Reading an antibody interface with Q0ATU2, mutation by mutation

The target is the protein with UniProt accession Q0ATU2: MLDKKARIRTSREYRNVFEKGKRLSGRFLIIYYVENALDNNRFGFITNKKIGMAVIRNRIKRQLRAIVREYQGQVKNKHDIVLVARAGIGKSSFEGMEKDYIAIMKKAGLFARNANKID

The starting antibody Fv, with heavy (H:) and light (L:) chains each numbered sequentially, is: VH: QVQLVQSGAEVKKPGASVKVSCKASGYTFTGYDINWVRQATGQGLEWMGWMKPDSGDTGYAQKFQGRVTMTRNTSISTAYMELSSLRSEDTAVYYCARDSGYKSGTFYFDYWGQGTTVTVSS VL: QSVLTQPPSVSAAPGQKVTISCSGSSSNIGNDYVSWYQQLPGTAPKLLIYDNNKRPSGIPDRFSGSKSGTSATLGITGLQTGDEADYYCGTHDSSLSAGYVFGGGTKLTVL

Structure prediction before any mutation:
Amino acid sequence: MLDKKARIRTSREYRNVFEKGKRLSGRFLIIYYVENALDNNRFGFITNKKIGMAVIRNRIKRQLRAIVREYQGQVKNKHDIVLVARAGIGKSSFEGMEKDYIAIMKKAGLFARNANKID
Amino acid sequence: QVQLVQSGAEVKKPGASVKVSCKASGYTFTGYDINWVRQATGQGLEWMGWMKPDSGDTGYAQKFQGRVTMTRNTSISTAYMELSSLRSEDTAVYYCARDSGYKSGTFYFDYWGQGTTVTVSS
Amino acid sequence: QSVLTQPPSVSAAPGQKVTISCSGSSSNIGNDYVSWYQQLPGTAPKLLIYDNNKRPSGIPDRFSGSKSGTSATLGITGLQTGDEADYYCGTHDSSLSAGYVFGGGTKLTVL
Repeated sequence: MLDKKARIRTSREYRNVFEKGKRLSGRFLIIYYVENALDNNRFGFITNKKIGMAVIRNRIKRQLRAIVREYQGQVKNKHDIVLVARAGIGKSSFEGMEKDYIAIMKKAGLFARNANKID
Repeated sequence: QVQLVQSGAEVKKPGASVKVSCKASGYTFTGYDINWVRQATGQGLEWMGWMKPDSGDTGYAQKFQGRVTMTRNTSISTAYMELSSLRSEDTAVYYCARDSGYKSGTFYFDYWGQGTTVTVSS
Repeated sequence: QSVLTQPPSVSAAPGQKVTISCSGSSSNIGNDYVSWYQQLPGTAPKLLIYDNNKRPSGIPDRFSGSKSGTSATLGITGLQTGDEADYYCGTHDSSLSAGYVFGGGTKLTVL
């Protein structure tokens, strides 16, 4: 699970990312991202009803949270990042979502080497 | 059989613009990003930017910000690169290349167009 | 002035082995996977190695890649005259904001 400090929580926080942030589309995901004034990153997750029934949407959210948790130590700090599931994500595998996330985060310039690693 | 076929050679004067096309076939065009790379005579490869055909999203090398525009027409599976305010140092061969896209978490160019020579002279 | 440093040239006789080095930093080779491209005279580059050491279909196993720390190496065994080409390493660079970088290129001459 992501730490409480690493979560986008309010509608105002989500809206700030959508209105002020940059957007980048992958195969299964869209990311919106903007610099924040904190010393840490925050992540938000959106699955709309077009993706499928609630069971499917909840499974996808859990998978995306697991992916973000796995790579959060590589993300450059001070960003609010919202992951939006695209309609076709239900046909993807976990590995497919993971590769898509990595690819779009690299192209957004959001990954850094050695960031956030505690040995 | 993946193919990227580019438009023909161009001769331009300084200050003009050039638009190079890259027609894709043999794969789902919207499933992979298109990159543009140039090479001046006797020089190395220089990455210019990427363009995502499904969304139109782009990312440009800082050197070309403000002068390059990368676009596409998905109905004909064609990518475009336009470079404006041309200078003599823009004389080069321009390549389109398909990158690994969503199939890999890594960034590499698996298929290349044949190249388009752009000559900028007075 | 390349972000990734390669020797300008290497040479060897047919049948011999060569290696081509690619030296980078923690923001590129140390952070990501390396690819290698072959450019035969007068032609477009071709992908030779991806993900440090994997070959695309159609690339013979006498071409190999490896990576250690911030350096990568392309190995070519059983040199043929048809291997005479320019070779480029490439990778993502996190310091350049979504940028891709190539090495300066290495001209292989087969004597």

Every structure and outcome here is a computed prediction, not a laboratory measurement.

Could H:Gly31Lys + L:Tyr33Met boost the predicted affinity of the starting design, our first reference?

Result: No, it likely reduces binding sharply. Neither original residue, in CDR-H1 and CDR-L1 respectively, touches the target steadily, yet the variant cannot be placed reliably. The contacts do not explain this, and neither mutation can be blamed alone.

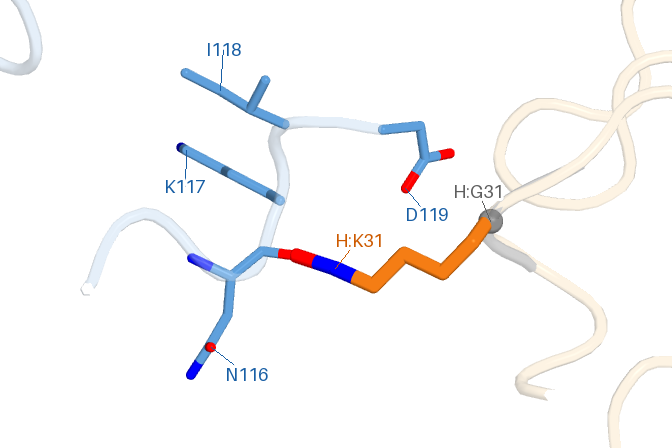
H:Gly31Lys near target Asn116, Lys117, Ile118 and Asp119, with the old binder overlaid on the new pose, the old residue gray, the new one orange and the target's blue. Only one of the repeated predictions is pictured each time, with dashes for its possible hydrogen bonds; the description keeps to bonds found in a majority of the models.

Does modelled binding rise after H:Lys52Asn, in CDR-H2?

Result: Yes, it rises, and this variant becomes the reference. The lysine rests against target Leu24 and Ser25 and hydrogen bonds to the Ser25 backbone, but it also brings a positive charge close to target Lys107. Neutral asparagine keeps the hydrogen bond, so relief from repulsion probably accounts for the gain. Elsewhere, H:Tyr102 adds its own bond to that backbone and settles against target Ala103.

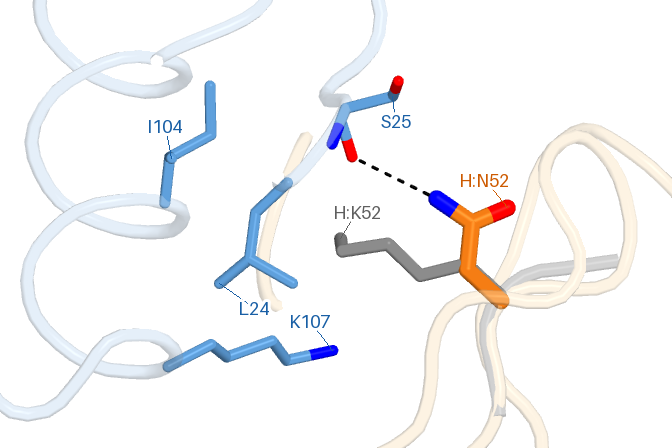
H:Lys52Asn with target Leu24, Ser25, Ile104 and Lys107.

Is the L:Ser94Asp variant expected to hold onto the target as well as the reference?

Result: No, it is predicted to hold on far less well. The CDR-L3 serine hydrogen bonds to the backbone of target Ala112, whereas with aspartate no dependable binding arrangement emerges. Replacing a small hydroxyl with a charged group may disturb this loop, even though the target site is rich in positive residues.

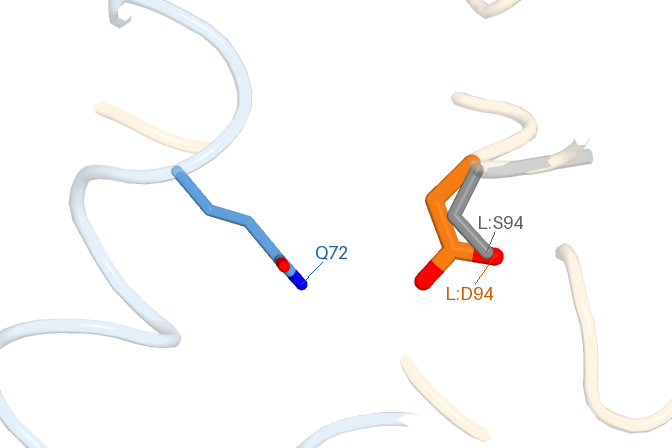
L:Ser94Asp near target Gln72, with the old binder overlaid on the new pose.

Could H:Phe107Val, in CDR-H3, strengthen predicted binding?

Result: No, it likely weakens binding greatly. The phenylalanine lies against target Lys107, whose long hydrocarbon stem suits a flat ring. With valine, the antibody docks differently, and this position meets target Met53, Val55 and Ile56 instead. The smaller side chain probably offers too little surface to support the original fit.

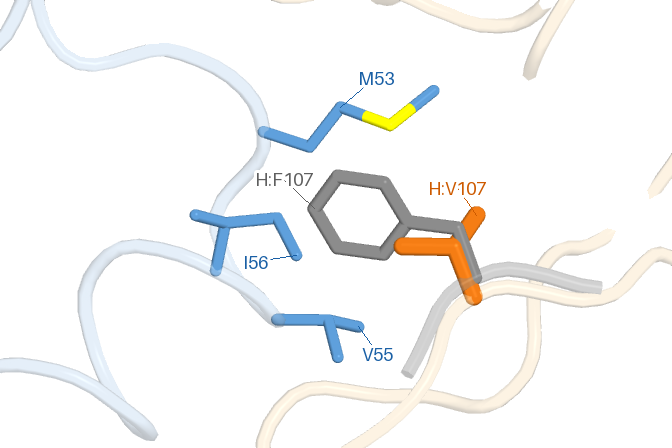
H:Phe107Val with target Met53, Val55 and Ile56, the old binder superimposed on the new pose.

Does computed binding rise after L:Lys54Tyr, in CDR-L2?

Result: No, it falls steeply. The lysine has no lasting contact with the target, and the tyrosine variant has no trustworthy placement. The contacts offer no explanation for the drop.

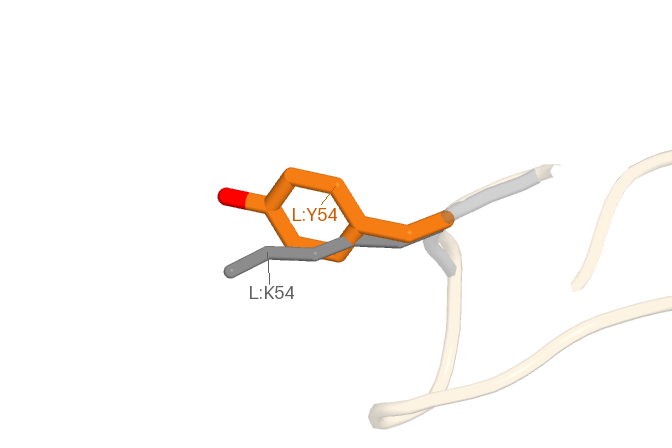
L:Lys54Tyr, with the old binder overlaid on the new pose and no target residue close enough to draw.

Does the H:Lys103Asn variant keep the reference's predicted hold on the target?

Result: Yes, its modelled hold is about the same, and the mutation is not carried forward. The CDR-H3 lysine only grazes target Arg27 and Lys99. Asparagine leans on Arg27 and hydrogen bonds to it, while new bonds link the H:Tyr102 backbone to target Arg27, L:Asp32 to target Asn116 and L:Tyr33 to target Asp119. However, L:Ser94 loses its bond to target Ala112, and L:Ala98 leaves target Lys107. These gains and losses may cancel.

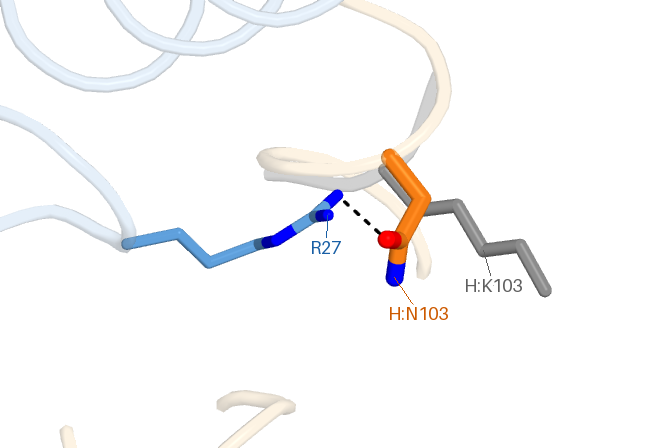
H:Lys103Asn beside target Arg27.

Could H:Asp57Arg, in CDR-H2, improve the expected affinity?

Result: No, it likely lowers affinity by a wide margin. The aspartate forms a salt bridge with target Arg23, touches Leu24 and hydrogen bonds to the Ser25 backbone. With arginine, the antibody's position on the target becomes uncertain. A longer, positive side chain would both forfeit the salt bridge and repel Arg23, which plausibly explains the loss.

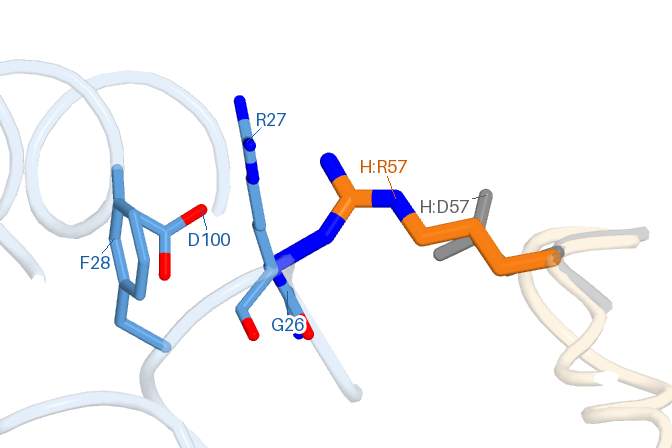
H:Asp57Arg with target Gly26, Arg27, Phe28 and Asp100, the old binder superimposed on the new pose.

Does predicted binding go up with H:Lys103Asp?

Result: Yes, it goes up, and the mutation joins H:Lys52Asn in the reference. Where lysine merely brushes two positive target residues, aspartate forms a salt bridge with Arg27 and uses its backbone to hydrogen bond to Lys99. The H:Gly31 backbone also gains a bond to Arg27, although H:Tyr102 loses its bond to target Ser25. Since asparagine is similar in size and brings no net benefit, the negative charge is probably what matters.

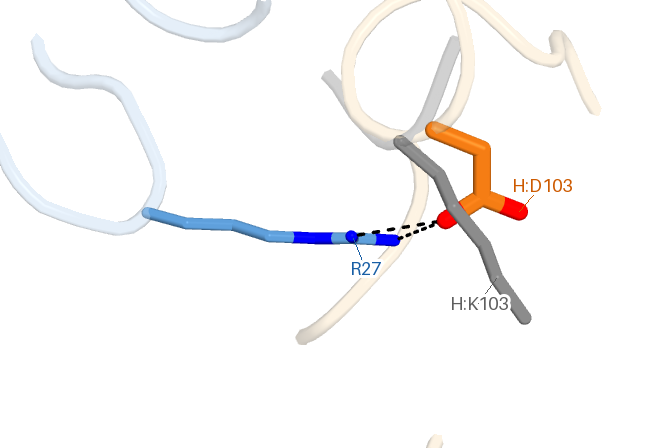
H:Lys103Asp beside target Arg27.

Is the L:His92Lys variant predicted to grip the target as well as this new reference?

Result: No, its computed grip is much weaker. The CDR-L3 histidine sits against target Lys106 and hydrogen bonds both to that residue's backbone and to target Asn114. The lysine variant yields no convincing complex, perhaps because it places another positive charge beside target Lys106 and Lys107.

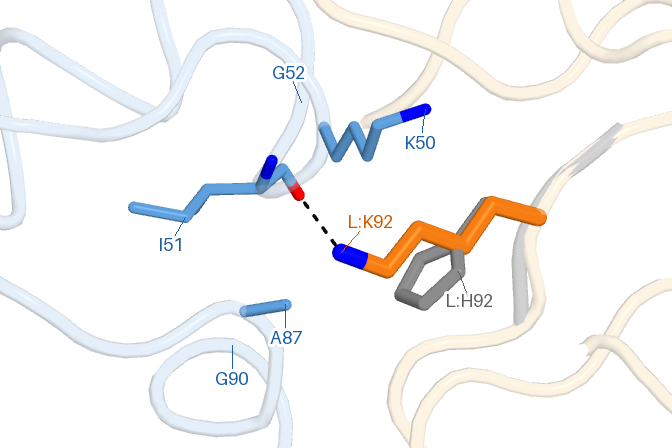
L:His92Lys with target Lys50, Ile51, Gly52, Ala87 and Gly90, the old binder overlaid on the new pose.

Could L:His92Glu boost modelled binding?

Result: No, it likely reduces binding severely. The histidine's contacts with target Lys106 and Asn114 again give way to an unreliable placement. Because both charges fare badly, repulsion alone is an incomplete explanation. The position may face the nonpolar stem of Lys106, where shielding either charge from water would be costly.

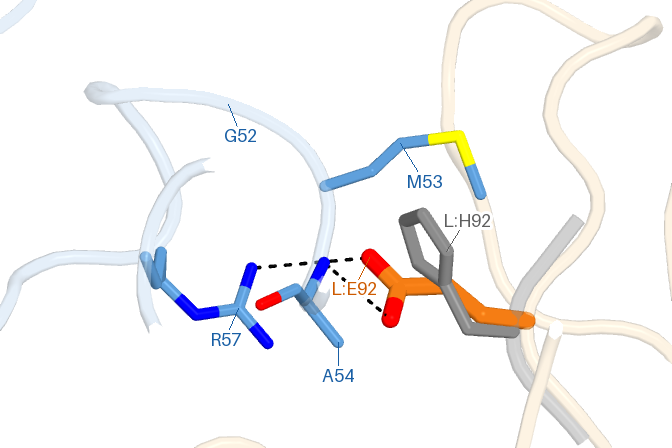
L:His92Glu with target Gly52, Met53, Ala54 and Arg57, the old binder overlaid on the new pose.

Does expected binding rise after L:His92Trp?

Result: Yes, it rises, and the reference takes on this mutation too. Tryptophan gives up the histidine's hydrogen bonds to target Lys106 and Asn114 but lies against both Lys106 and Lys107. Its broad, uncharged ring probably covers the lysine stems well enough to outweigh those bonds. A preference for aromatic surface would also fit the results with lysine and glutamate.

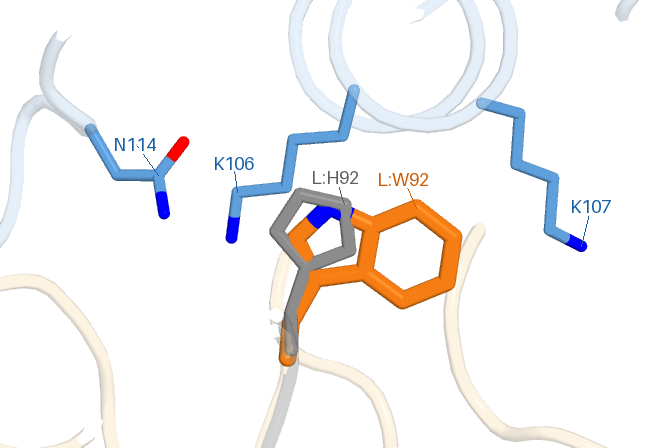
L:His92Trp with target Lys106, Lys107 and Asn114.

Does the L:Asn31His variant hold onto the target as well as the reference in the prediction?

Result: Yes, it is expected to hold about as well, so the reference is unchanged. The CDR-L1 asparagine touches target Arg113 and Asn114, and its backbone hydrogen bonds to Asn116. Histidine concentrates on Arg113, touching it and bonding to it, while L:Ser26 also reaches that arginine. This looks like an even trade.

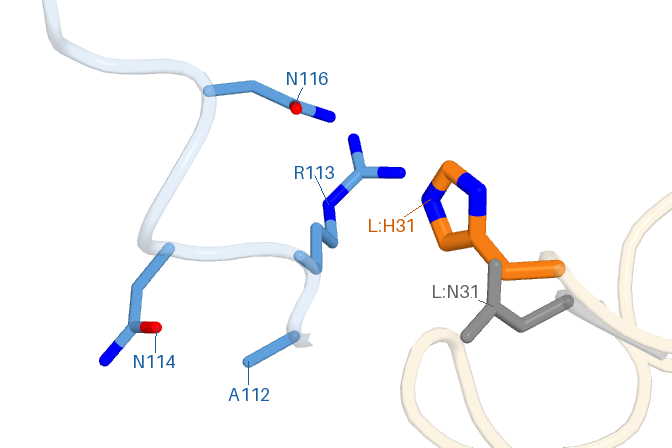
L:Asn31His with target Ala112, Arg113, Asn114 and Asn116.

Could H:Trp50Leu, in CDR-H2, raise the computed affinity?

Result: No, it likely cuts affinity drastically. Tryptophan spans target Leu24, on a strand, and Lys107, on a helix. The leucine variant adopts another orientation, in which this residue only skims target Asn58. Leucine is hydrophobic too, but presumably lacks the breadth to bridge the two parts of the site.

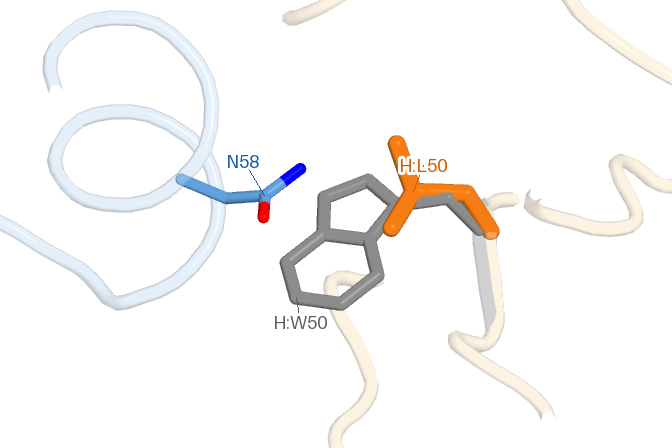
H:Trp50Leu near target Asn58, with the old binder superimposed on the new pose.

Does predicted binding increase with L:Asn31Thr?

Result: No, it stays roughly flat, and the reference keeps asparagine. Threonine preserves the contacts with target Arg113 and Asn114 and the backbone bond to Asn116. In addition, L:Ser26 touches and hydrogen bonds to Arg113, and L:Tyr33 bonds to the backbone of target Lys117. These additions bring no clear benefit, and the position appears to accept several polar side chains.

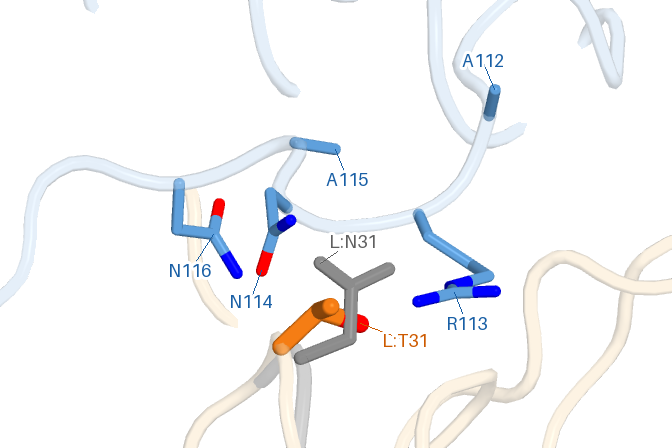
L:Asn31Thr with target Ala112, Arg113, Asn114, Ala115 and Asn116.

The best design overall is H:Lys52Asn + H:Lys103Asp + L:His92Trp. It has a confidently modelled interface and is predicted to bind far better than the start.

Its sequence is: VH: QVQLVQSGAEVKKPGASVKVSCKASGYTFTGYDINWVRQATGQGLEWMGWMNPDSGDTGYAQKFQGRVTMTRNTSISTAYMELSSLRSEDTAVYYCARDSGYDSGTFYFDYWGQGTTVTVSS VL: QSVLTQPPSVSAAPGQKVTISCSGSSSNIGNDYVSWYQQLPGTAPKLLIYDNNKRPSGIPDRFSGSKSGTSATLGITGLQTGDEADYYCGTWDSSLSAGYVFGGGTKLTVL

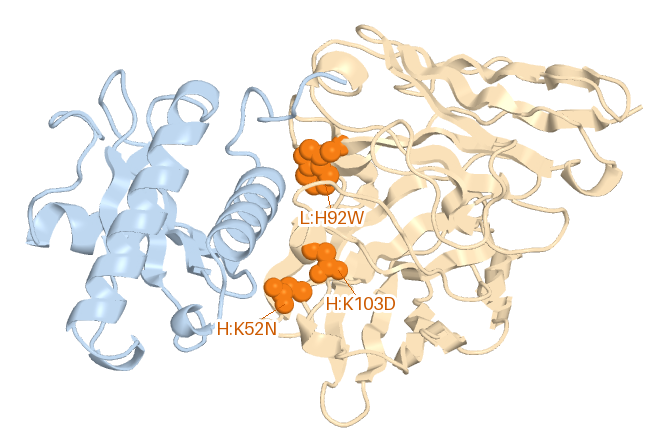
The whole final complex, with the target pale blue, the binder pale orange and the side chains that differ from the start as orange spheres.

The predictions favor a binder that meets this positive site with well-placed acidic residues. H:Asp33 and H:Asp99 pair with target Lys107, H:Asp54 with Arg86, H:Asp57 with Arg23, H:Asp103 with Arg27 and L:Asp32 with Lys106. Of these, only H:Asp57 and H:Asp103 are tested by mutation.

They also favor large aromatic side chains around the two target lysines. H:Trp50 joins target Leu24 to Lys107, while H:Phe107 and L:Trp92 cover Lys106 and Lys107. Nearby, compact, neutral H:Asn52 suits the backbone of target Ser25, and L:Asn31 can become histidine or threonine with little predicted effect.

The predictions argue against positive side chains in place of H:Asn52, H:Asp57 or H:Asp103, either charge in place of L:Trp92, aspartate in place of L:Ser94, and smaller aliphatic replacements for H:Trp50 or H:Phe107. They also disfavor L:Lys54Tyr and H:Gly31Lys + L:Tyr33Met, so a position without a steady target contact is not necessarily free to change.